# Mutating a nanobody against a Sphingomicrobium DOMON-like protein

The surface covered by this nanobody (VHH) is a set of β-strands and nearby loops on a DOMON-like domain-containing protein from Sphingomicrobium. The structures and outcomes below come from computer modelling and, although plausible, have not been checked by experiment.

Target sequence: MPIALTAHPDHPTDAVRGISVDLRGDEEGVALAYHLDGDLDRIKLPEMGTLRREDRLWRSTCFEMFLRHGNVGYREYNFAPDGRWSAYRFGSYRHARSNLPNRCSIVTARVEDGYTLSARVMGQGLAGHDIGLSVIVEEQDGTKSFWAVKHPPGKADFHNEACFALSGDDY

Starting nanobody: QVQLQESGGGLVQAGGSLRLSCAASGSISGFTAWTWYRQAPGKQREWVATMIGGWFIRYASSVEGRFTLSRDNAKNTVYLQMNSLKPEDTAVYYCNLKQQVGDYWGQGTQVTVSS

Folding the sequences together gives this model.
């Protein structure tokens, strides 16, 4: 059953009707499929290019997964429409960032009135983790919306512990 | 380079069934998405079903519950089992394979459902 994301109320959009995520773990890693329903011509969704690790993906449309195991730091995975990805470990809230060795793969497709970005993270497990799922959508006019399972009070902040609202044991 | 060949189309009475196949030749590697589209005369191409990575499968609302997408990894082939066919399902059905590098299309197979 796909997980519905909620738009942050401070960043409304009429170009995106909804975002949902399928999430599954197996012995080889984690697979995700983000489905974006909306007016795709108004959204920045560049075509798939070469798969590569790159920083600062949040500057445009970006699909994300956060994982926390216990009370020691967390992981952030980012996937861009054009095949760029990043994988980070943080020692604490937004601090002590380092690259993870996990490899990521991305495939995208345009479907009925929608767009799917699917990602695979090799070597990542879900059991015992709290999970945050989020998407940043940039529109052609520069408007951004911020989508998450749960938002903290105030400004959008996907690193906030309140966003880690799912249990990996359920996936 | 990958080449796709659809097969399994034909003429069938309403309520009947068909099984479409899409076989890939050439090098297939990595994480993939297999998609079926269809196009009826005078209409725009319509998405039917997508399988990503062999586990995530989505269907258009018009076919959900009637069509089943499956894959045989050993044969690099996907299947679209179409049950309870309706005249509205009449179309040329196209297979699409997206890989990390490469976006491939078959030439299509005709499905005609008579009332």

Residues are numbered sequentially along each chain, not by an antibody scheme. At the start, the binder's F31 in CDR1 lies across target residues S105 to V107 and S118 to R120. CDR2 covers the area around the target's D22, A33, H35 and T116, CDR3 reaches target L51 and I106, and the framework meets target R110 to E112.

Every mutation is made in the binder and compared with the parent sequence, meaning the best design up to that point.

## 1. K98N

Predicted binding is weaker with K98N, so the parent sequence stays. This CDR3 lysine only grazes the target's V107, T108 and A109, and asparagine is just as loosely placed near target M48, V107 and T108. Such faint contacts do not explain the loss.

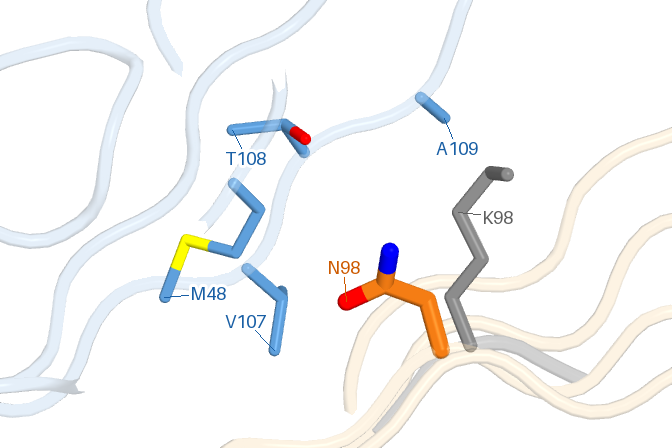
K98N beside target M48, V107, T108 and A109, with the old side chain gray, the new one orange and target residues blue. These views use one predicted model apiece and draw its polar contacts as dashes; some don't hold up in repeat predictions, and the text doesn't count them.

## 2. I52K

The I52K mutant comes out far behind in the prediction and is dropped. Isoleucine in CDR2 rests against the target's T116 and S118, whereas the model cannot place the lysine mutant with confidence. Any explanation is therefore tentative, but covering a charged amine with no acidic partner close by would be costly.

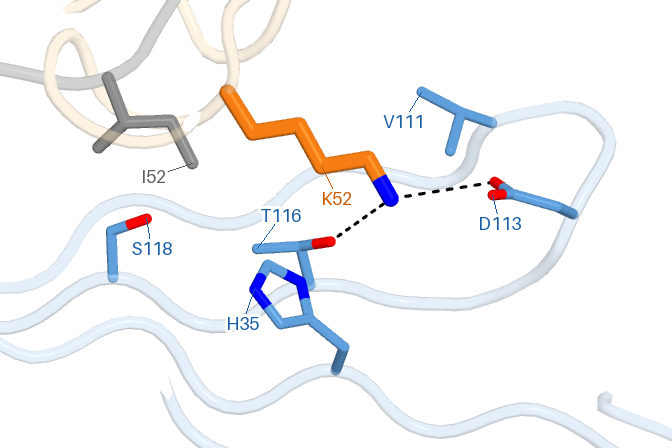
I52K with target H35, V111, D113, T116 and S118.

## 3. Q100Y

Q100Y weakens predicted binding and is not kept. The CDR3 glutamine leans on the target's L51 and hydrogen-bonds to the backbone of target I106. With tyrosine the binding geometry is uncertain, so its contacts cannot be read. A large, rigid ring may be hard to fit here.

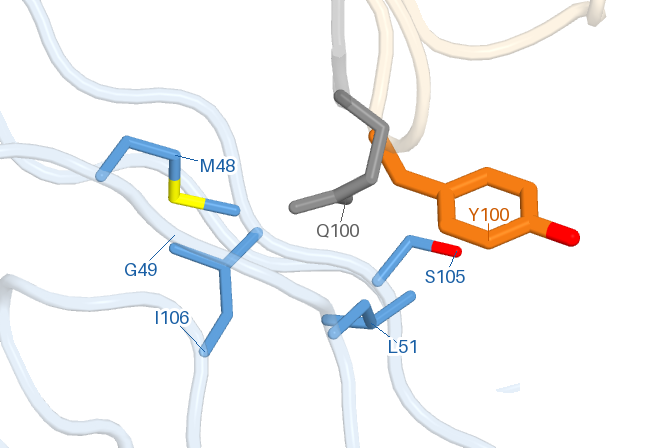
Q100Y with target M48, G49, L51, S105 and I106.

## 4. F56Y

F56Y comes out far ahead in the prediction and becomes the parent sequence. Phenylalanine in CDR2 lies against the target's D22 and A33, and tyrosine keeps those contacts while also reaching target T116. Nearby, binder I52 picks up target A109, and binder W55 gains contact with target A33 and a hydrogen bond to target S118.

The added hydroxyl has no hydrogen bond of its own in the model. The gain plausibly comes from a polar tip that suits these polar surroundings, together with a closer fit of the whole loop.

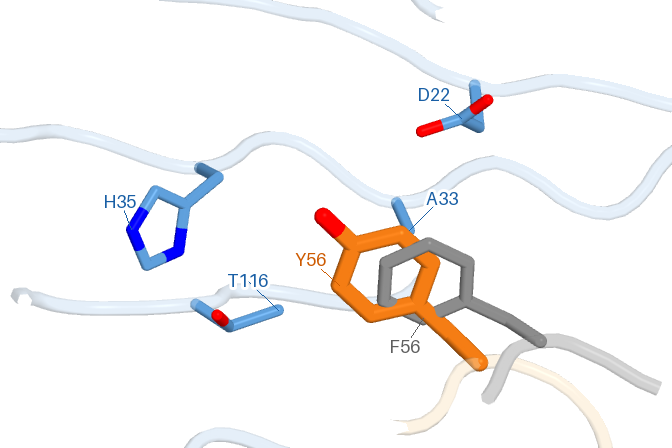
F56Y with target D22, A33, H35 and T116.

## 5. W55F

With W55F, predicted binding is much weaker, and tryptophan is retained. Both rings touch the target's D22, R24, A31, L32 and A33, but phenylalanine lacks the indole NH and loses the hydrogen bond to target S118. Binder F31 also lets go of target I106, and binder I52 of target A109. New hydrogen bonds from the framework's S61 to target E112 do not compensate. The larger ring and its donor may both help seat CDR2.

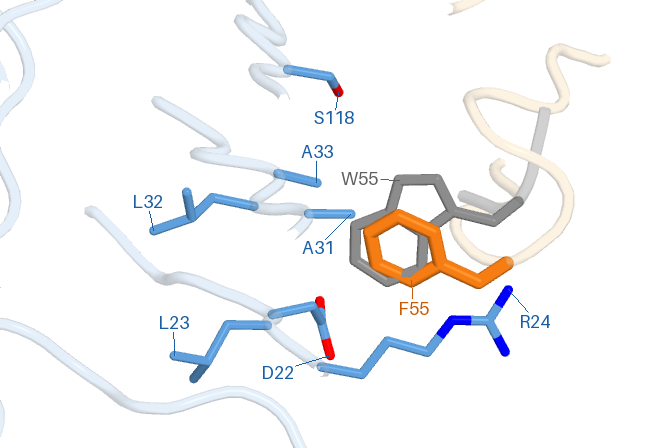
W55F with target D22, R24, A31, L32, A33 and S118.

## 6. Q100G

Predicted binding is stronger with Q100G, which joins F56Y in the parent sequence. Glycine gives up the glutamine's contact with target L51 and its hydrogen bond to the target I106 backbone, and merely brushes target M48. However, the next binder residue, V101, now settles against target G49. Removing the side chain probably lets CDR3 take a more comfortable path, which would also fit the setback with tyrosine.

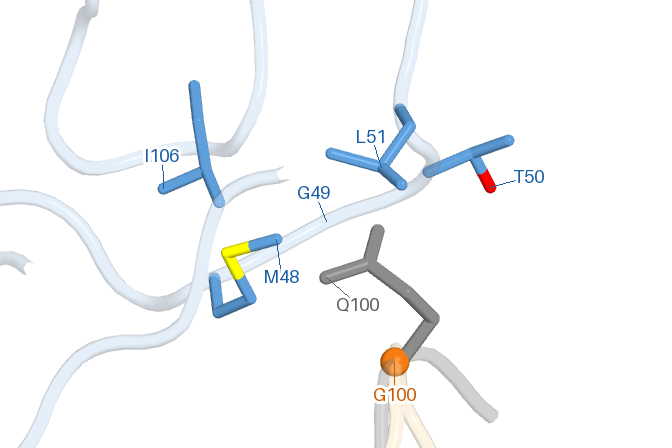
Q100G with target M48, G49, T50, L51 and I106.

## 7. F31H

The prediction puts F31H ahead, and it is carried forward with F56Y/Q100G. Histidine covers the same target residues as phenylalanine, S105 to V107 and S118 to R120, and adds hydrogen bonds to the target's S105 and S118. Imidazole seems well suited to this patch, since it offers a flat face for packing and ring nitrogens for the serine hydroxyls.

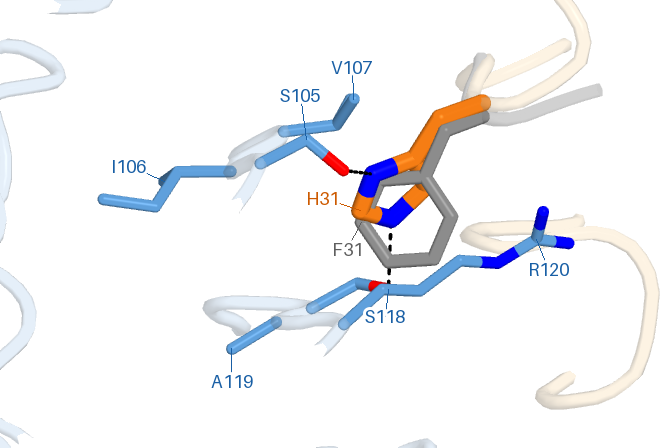
F31H with target S105, I106, V107, S118, A119 and R120.

## 8. G53A

G53A falls behind in the prediction, leaving the parent sequence unchanged. The backbone of this CDR2 glycine hydrogen-bonds to the target's R120. Alanine makes no lasting contact with the target, and binder I52 loses touch with target T108. Even a methyl group may crowd the loop or disfavor a backbone shape that glycine adopts easily.

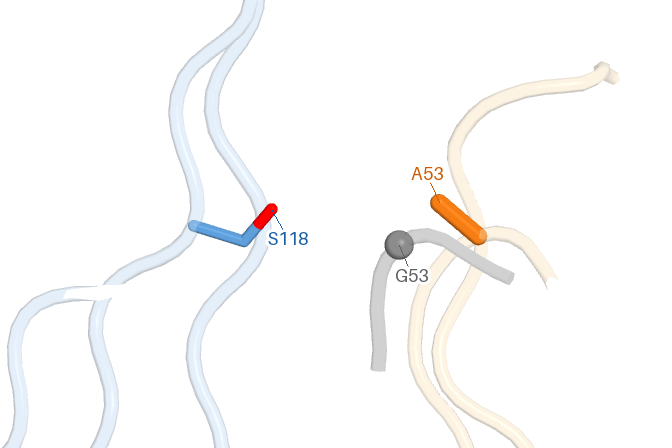
G53A beside target S118.

## 9. H31L

Predicted binding is far weaker for H31L, so histidine stays. Leucine covers most of the same patch but cannot hydrogen-bond to the target's S105 or S118, and it no longer reaches target R120. Binder A33 moves against target V107, while binder I52 loses target V107 and T108. Phenylalanine also lacks those hydrogen bonds, yet it does reach R120, so a flat ring probably matters here alongside polarity.

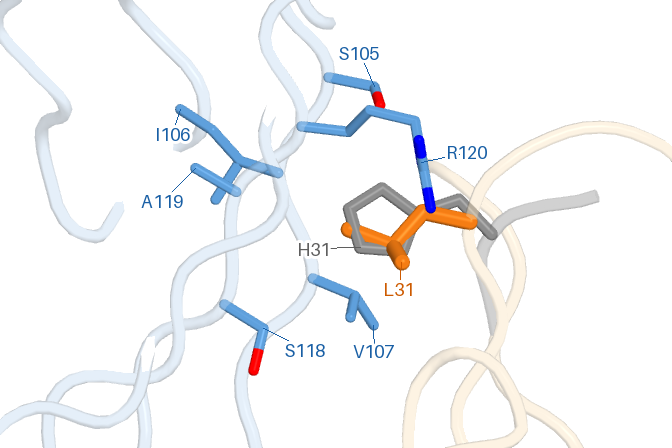
H31L with target S105, I106, V107, S118, A119 and R120.

## 10. A33M

The A33M mutant ends up far behind in the prediction and is discarded. The binder's alanine in CDR1 makes only slight contact with target V107 and T108, while methionine presses against both and against target A109. Other contacts disappear: binder I52 leaves target T108, binder R58 loses its hydrogen bond to target H35, and the backbone of binder S61 loses its bond to target E112. The long side chain may act as a wedge that shifts the rest of the interface.

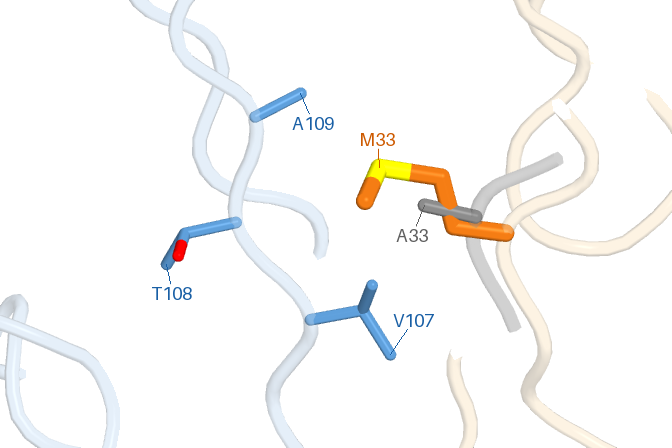
Binder A33M with target V107, T108 and A109.

## 11. I52Q

I52Q leaves predicted binding about level, and the parent sequence keeps isoleucine. By this point isoleucine touches the target's V107, T108, T116 and S118. Glutamine still lies against T116 and S118, and hydrogen-bonds to S118 and to the backbone of V107 and T116. In exchange, binder H31 loses target R120 and binder R58 loses its bond to target H35.

The gains and losses appear to cancel. A neutral polar group is tolerated here, which suggests that lysine's trouble is its charge or its extra length.

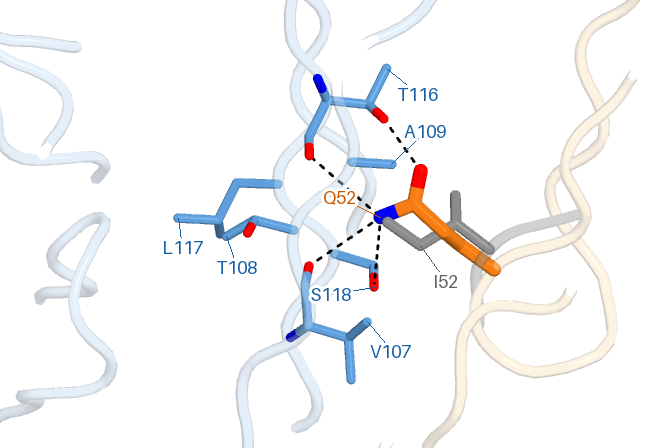
I52Q with target V107, T108, A109, T116 and S118.

## 12. A33L

With A33L, predicted binding is weaker, and the mutation is not adopted. Leucine replaces alanine's light touch on target V107 and T108 with firmer contact on target V107 and A109. Binder I52 trades target V107 for A109, and binder W55 gains a hydrogen bond to target S118, but binder H31 loses both its hydrogen bond and its packing with that serine. As with methionine, added bulk seems to displace useful neighbors.

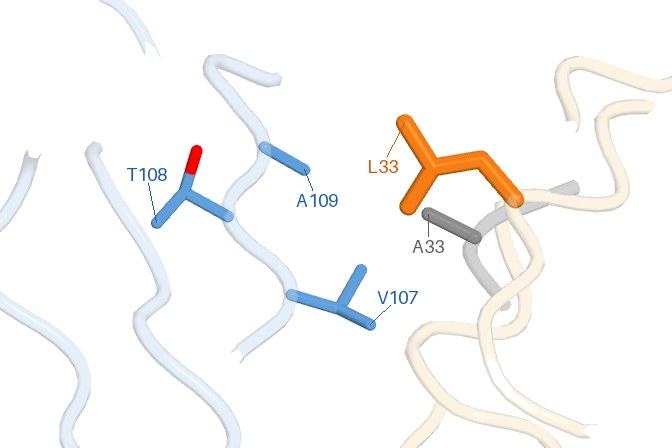
Binder A33L with target V107, T108 and A109.

## 13. K98F

K98F comes out far behind in the prediction, and lysine remains. Where lysine skims the target's V107 and T108, phenylalanine sits against target M48 and V107, and binder I52 gains target A109. These added contacts do not account for the result. Since asparagine also does worse, lysine's charge or flexibility may matter in a way that direct contacts do not reveal.

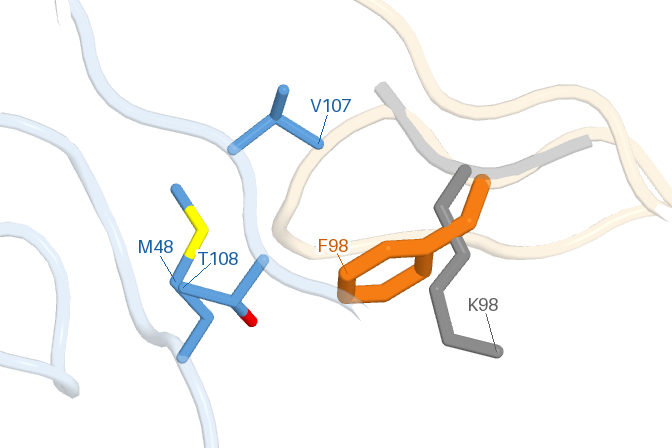
K98F with target M48, V107 and T108.

## 14. T32V

Predicted binding is essentially unchanged by T32V, so it is not carried forward. Threonine and valine have similar shapes, and at this CDR1 position each only just reaches the target's V107. Binder I52 loses contact with target T108 at no evident cost. The threonine hydroxyl seems to contribute little.

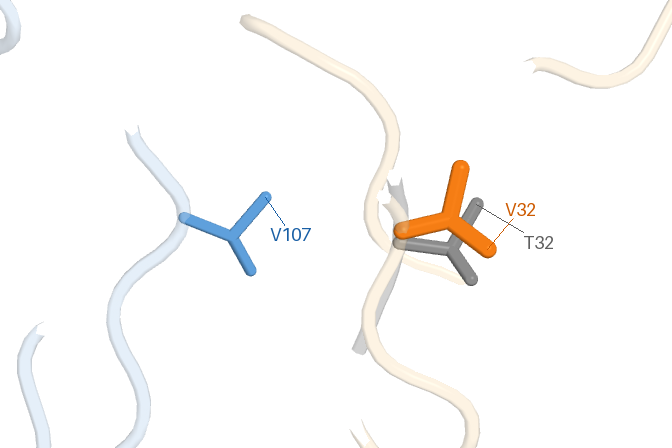
T32V beside target V107.

## 15. I52L

The I52L mutant draws level with the parent sequence in the prediction and does not replace it. Leucine keeps isoleucine's contacts with target V107, T108, T116 and S118, and adds target A109. Taken with glutamine, this suggests that the site accepts uncharged side chains of medium size without demanding a particular branching pattern.

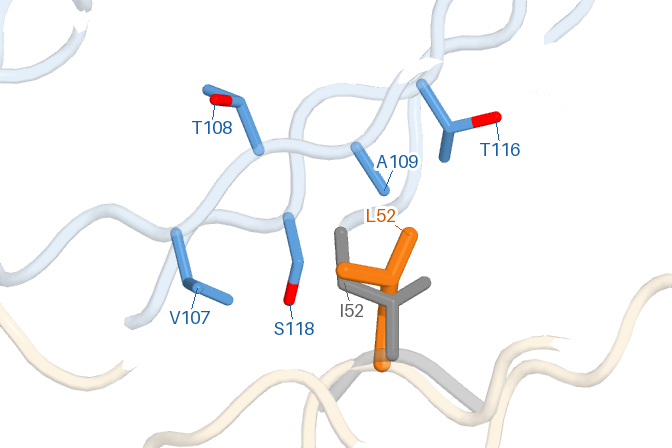
I52L with target V107, T108, A109, T116 and S118.

## 16. G100P

G100P gives weaker predicted binding, and glycine is kept. Proline rests on the target's L51 and V107, whereas glycine hardly meets the target except near M48. However, binder V101 loses the contact with target G49 that arrived with glycine. Proline restricts the backbone, so the result supports the idea that CDR3 benefits more from freedom here than from side-chain contact.

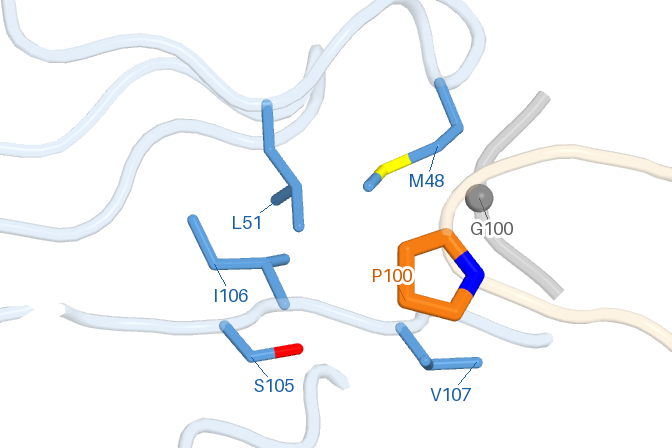
G100P with target M48, L51, S105, I106 and V107.

## 17. G53F

In the prediction G53F lands far behind, and the parent sequence stands. Phenylalanine spreads over the target's V107, S118, A119 and R120, but glycine's backbone hydrogen bond to R120 is gone. Binder H31 also loses its packing with target S118, and binder I52 with target T108. The ring probably competes for the patch that H31 occupies, adding to the problem already seen with alanine.

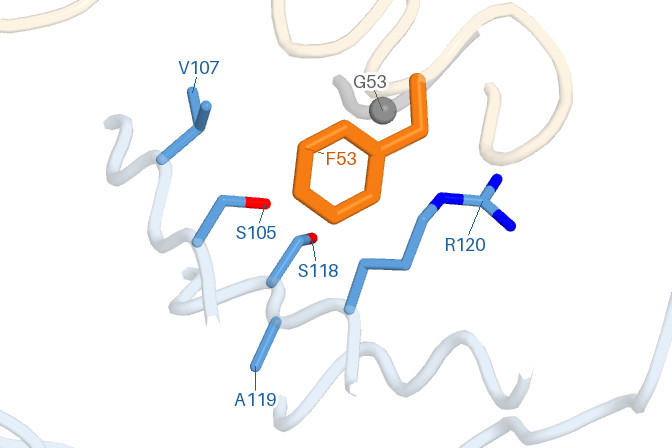
G53F with target S105, V107, S118, A119 and R120.

## 18. Y56K

Y56K makes little difference to predicted binding, so tyrosine stays. Lysine keeps contact with the target's D22 and A33 and forms a salt bridge with D22, but it does not reach target T116. Binder W55 exchanges target A33 for L23, and binder R58 loses its salt bridge with target D113. One ion pair seems to offset the loss of another. Both tyrosine and lysine end in a polar group, which may be what phenylalanine lacks here.

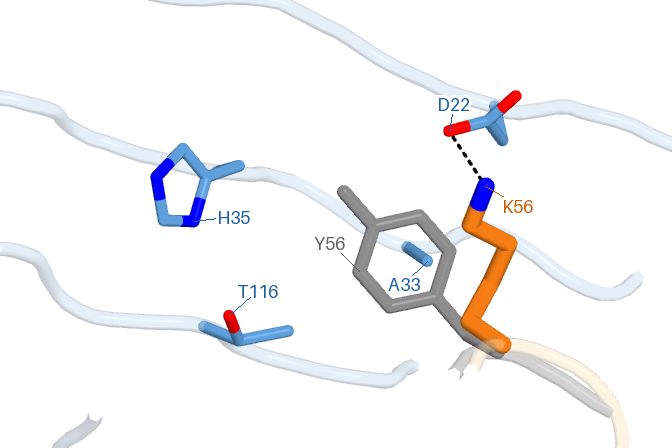
Y56K with target D22, A33, H35 and T116.

## The resulting design

The best design is F31H/F56Y/Q100G. It comes out far ahead of the starting nanobody in the prediction, and its interface is modelled with confidence.

Final sequence: QVQLQESGGGLVQAGGSLRLSCAASGSISGHTAWTWYRQAPGKQREWVATMIGGWYIRYASSVEGRFTLSRDNAKNTVYLQMNSLKPEDTAVYYCNLKQGVGDYWGQGTQVTVSS

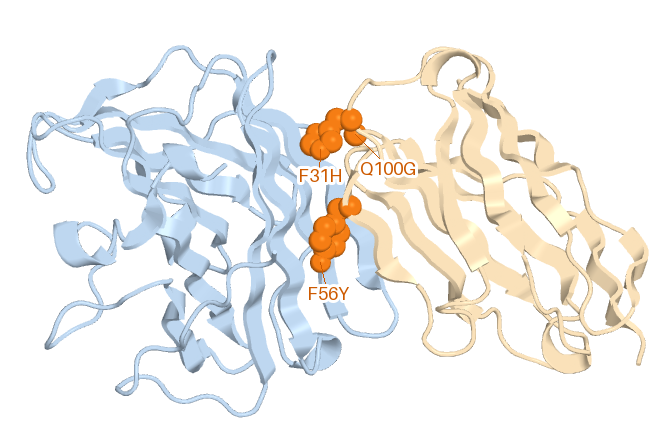
The whole final complex, with the target pale blue, the binder pale orange and side chains that differ from the start as orange spheres.

## What this target wants from a binder

The predictions favor an interface carried by CDR1 and CDR2 on the target's strands. Binder position 31 does best with histidine, a flat ring that hydrogen-bonds to target S105 and S118. Position 55 prefers tryptophan to phenylalanine over target D22, R24 and A31 to A33. Position 56 favors a polar-tipped side chain near target D22, either tyrosine or lysine. Position 52 accepts isoleucine, leucine or glutamine against target T116 and S118.

Further modelled support comes from binder R58, which pairs with target H35 and D113, and from the framework's W47 and S61 at the target loop around E112. None of these is tested by mutation.

Elsewhere the predictions favor leaving room: alanine at binder position 33, glycine at 53 for its backbone bond to target R120, and glycine at 100, with V101 lying against target G49. They disfavor bulk at 33 and 53, tyrosine or proline at 100, leucine at 31, lysine at 52, and replacing K98 with asparagine or phenylalanine. A larger side chain that touches more of this target often does worse in the model, especially when its neighbors lose their own contacts.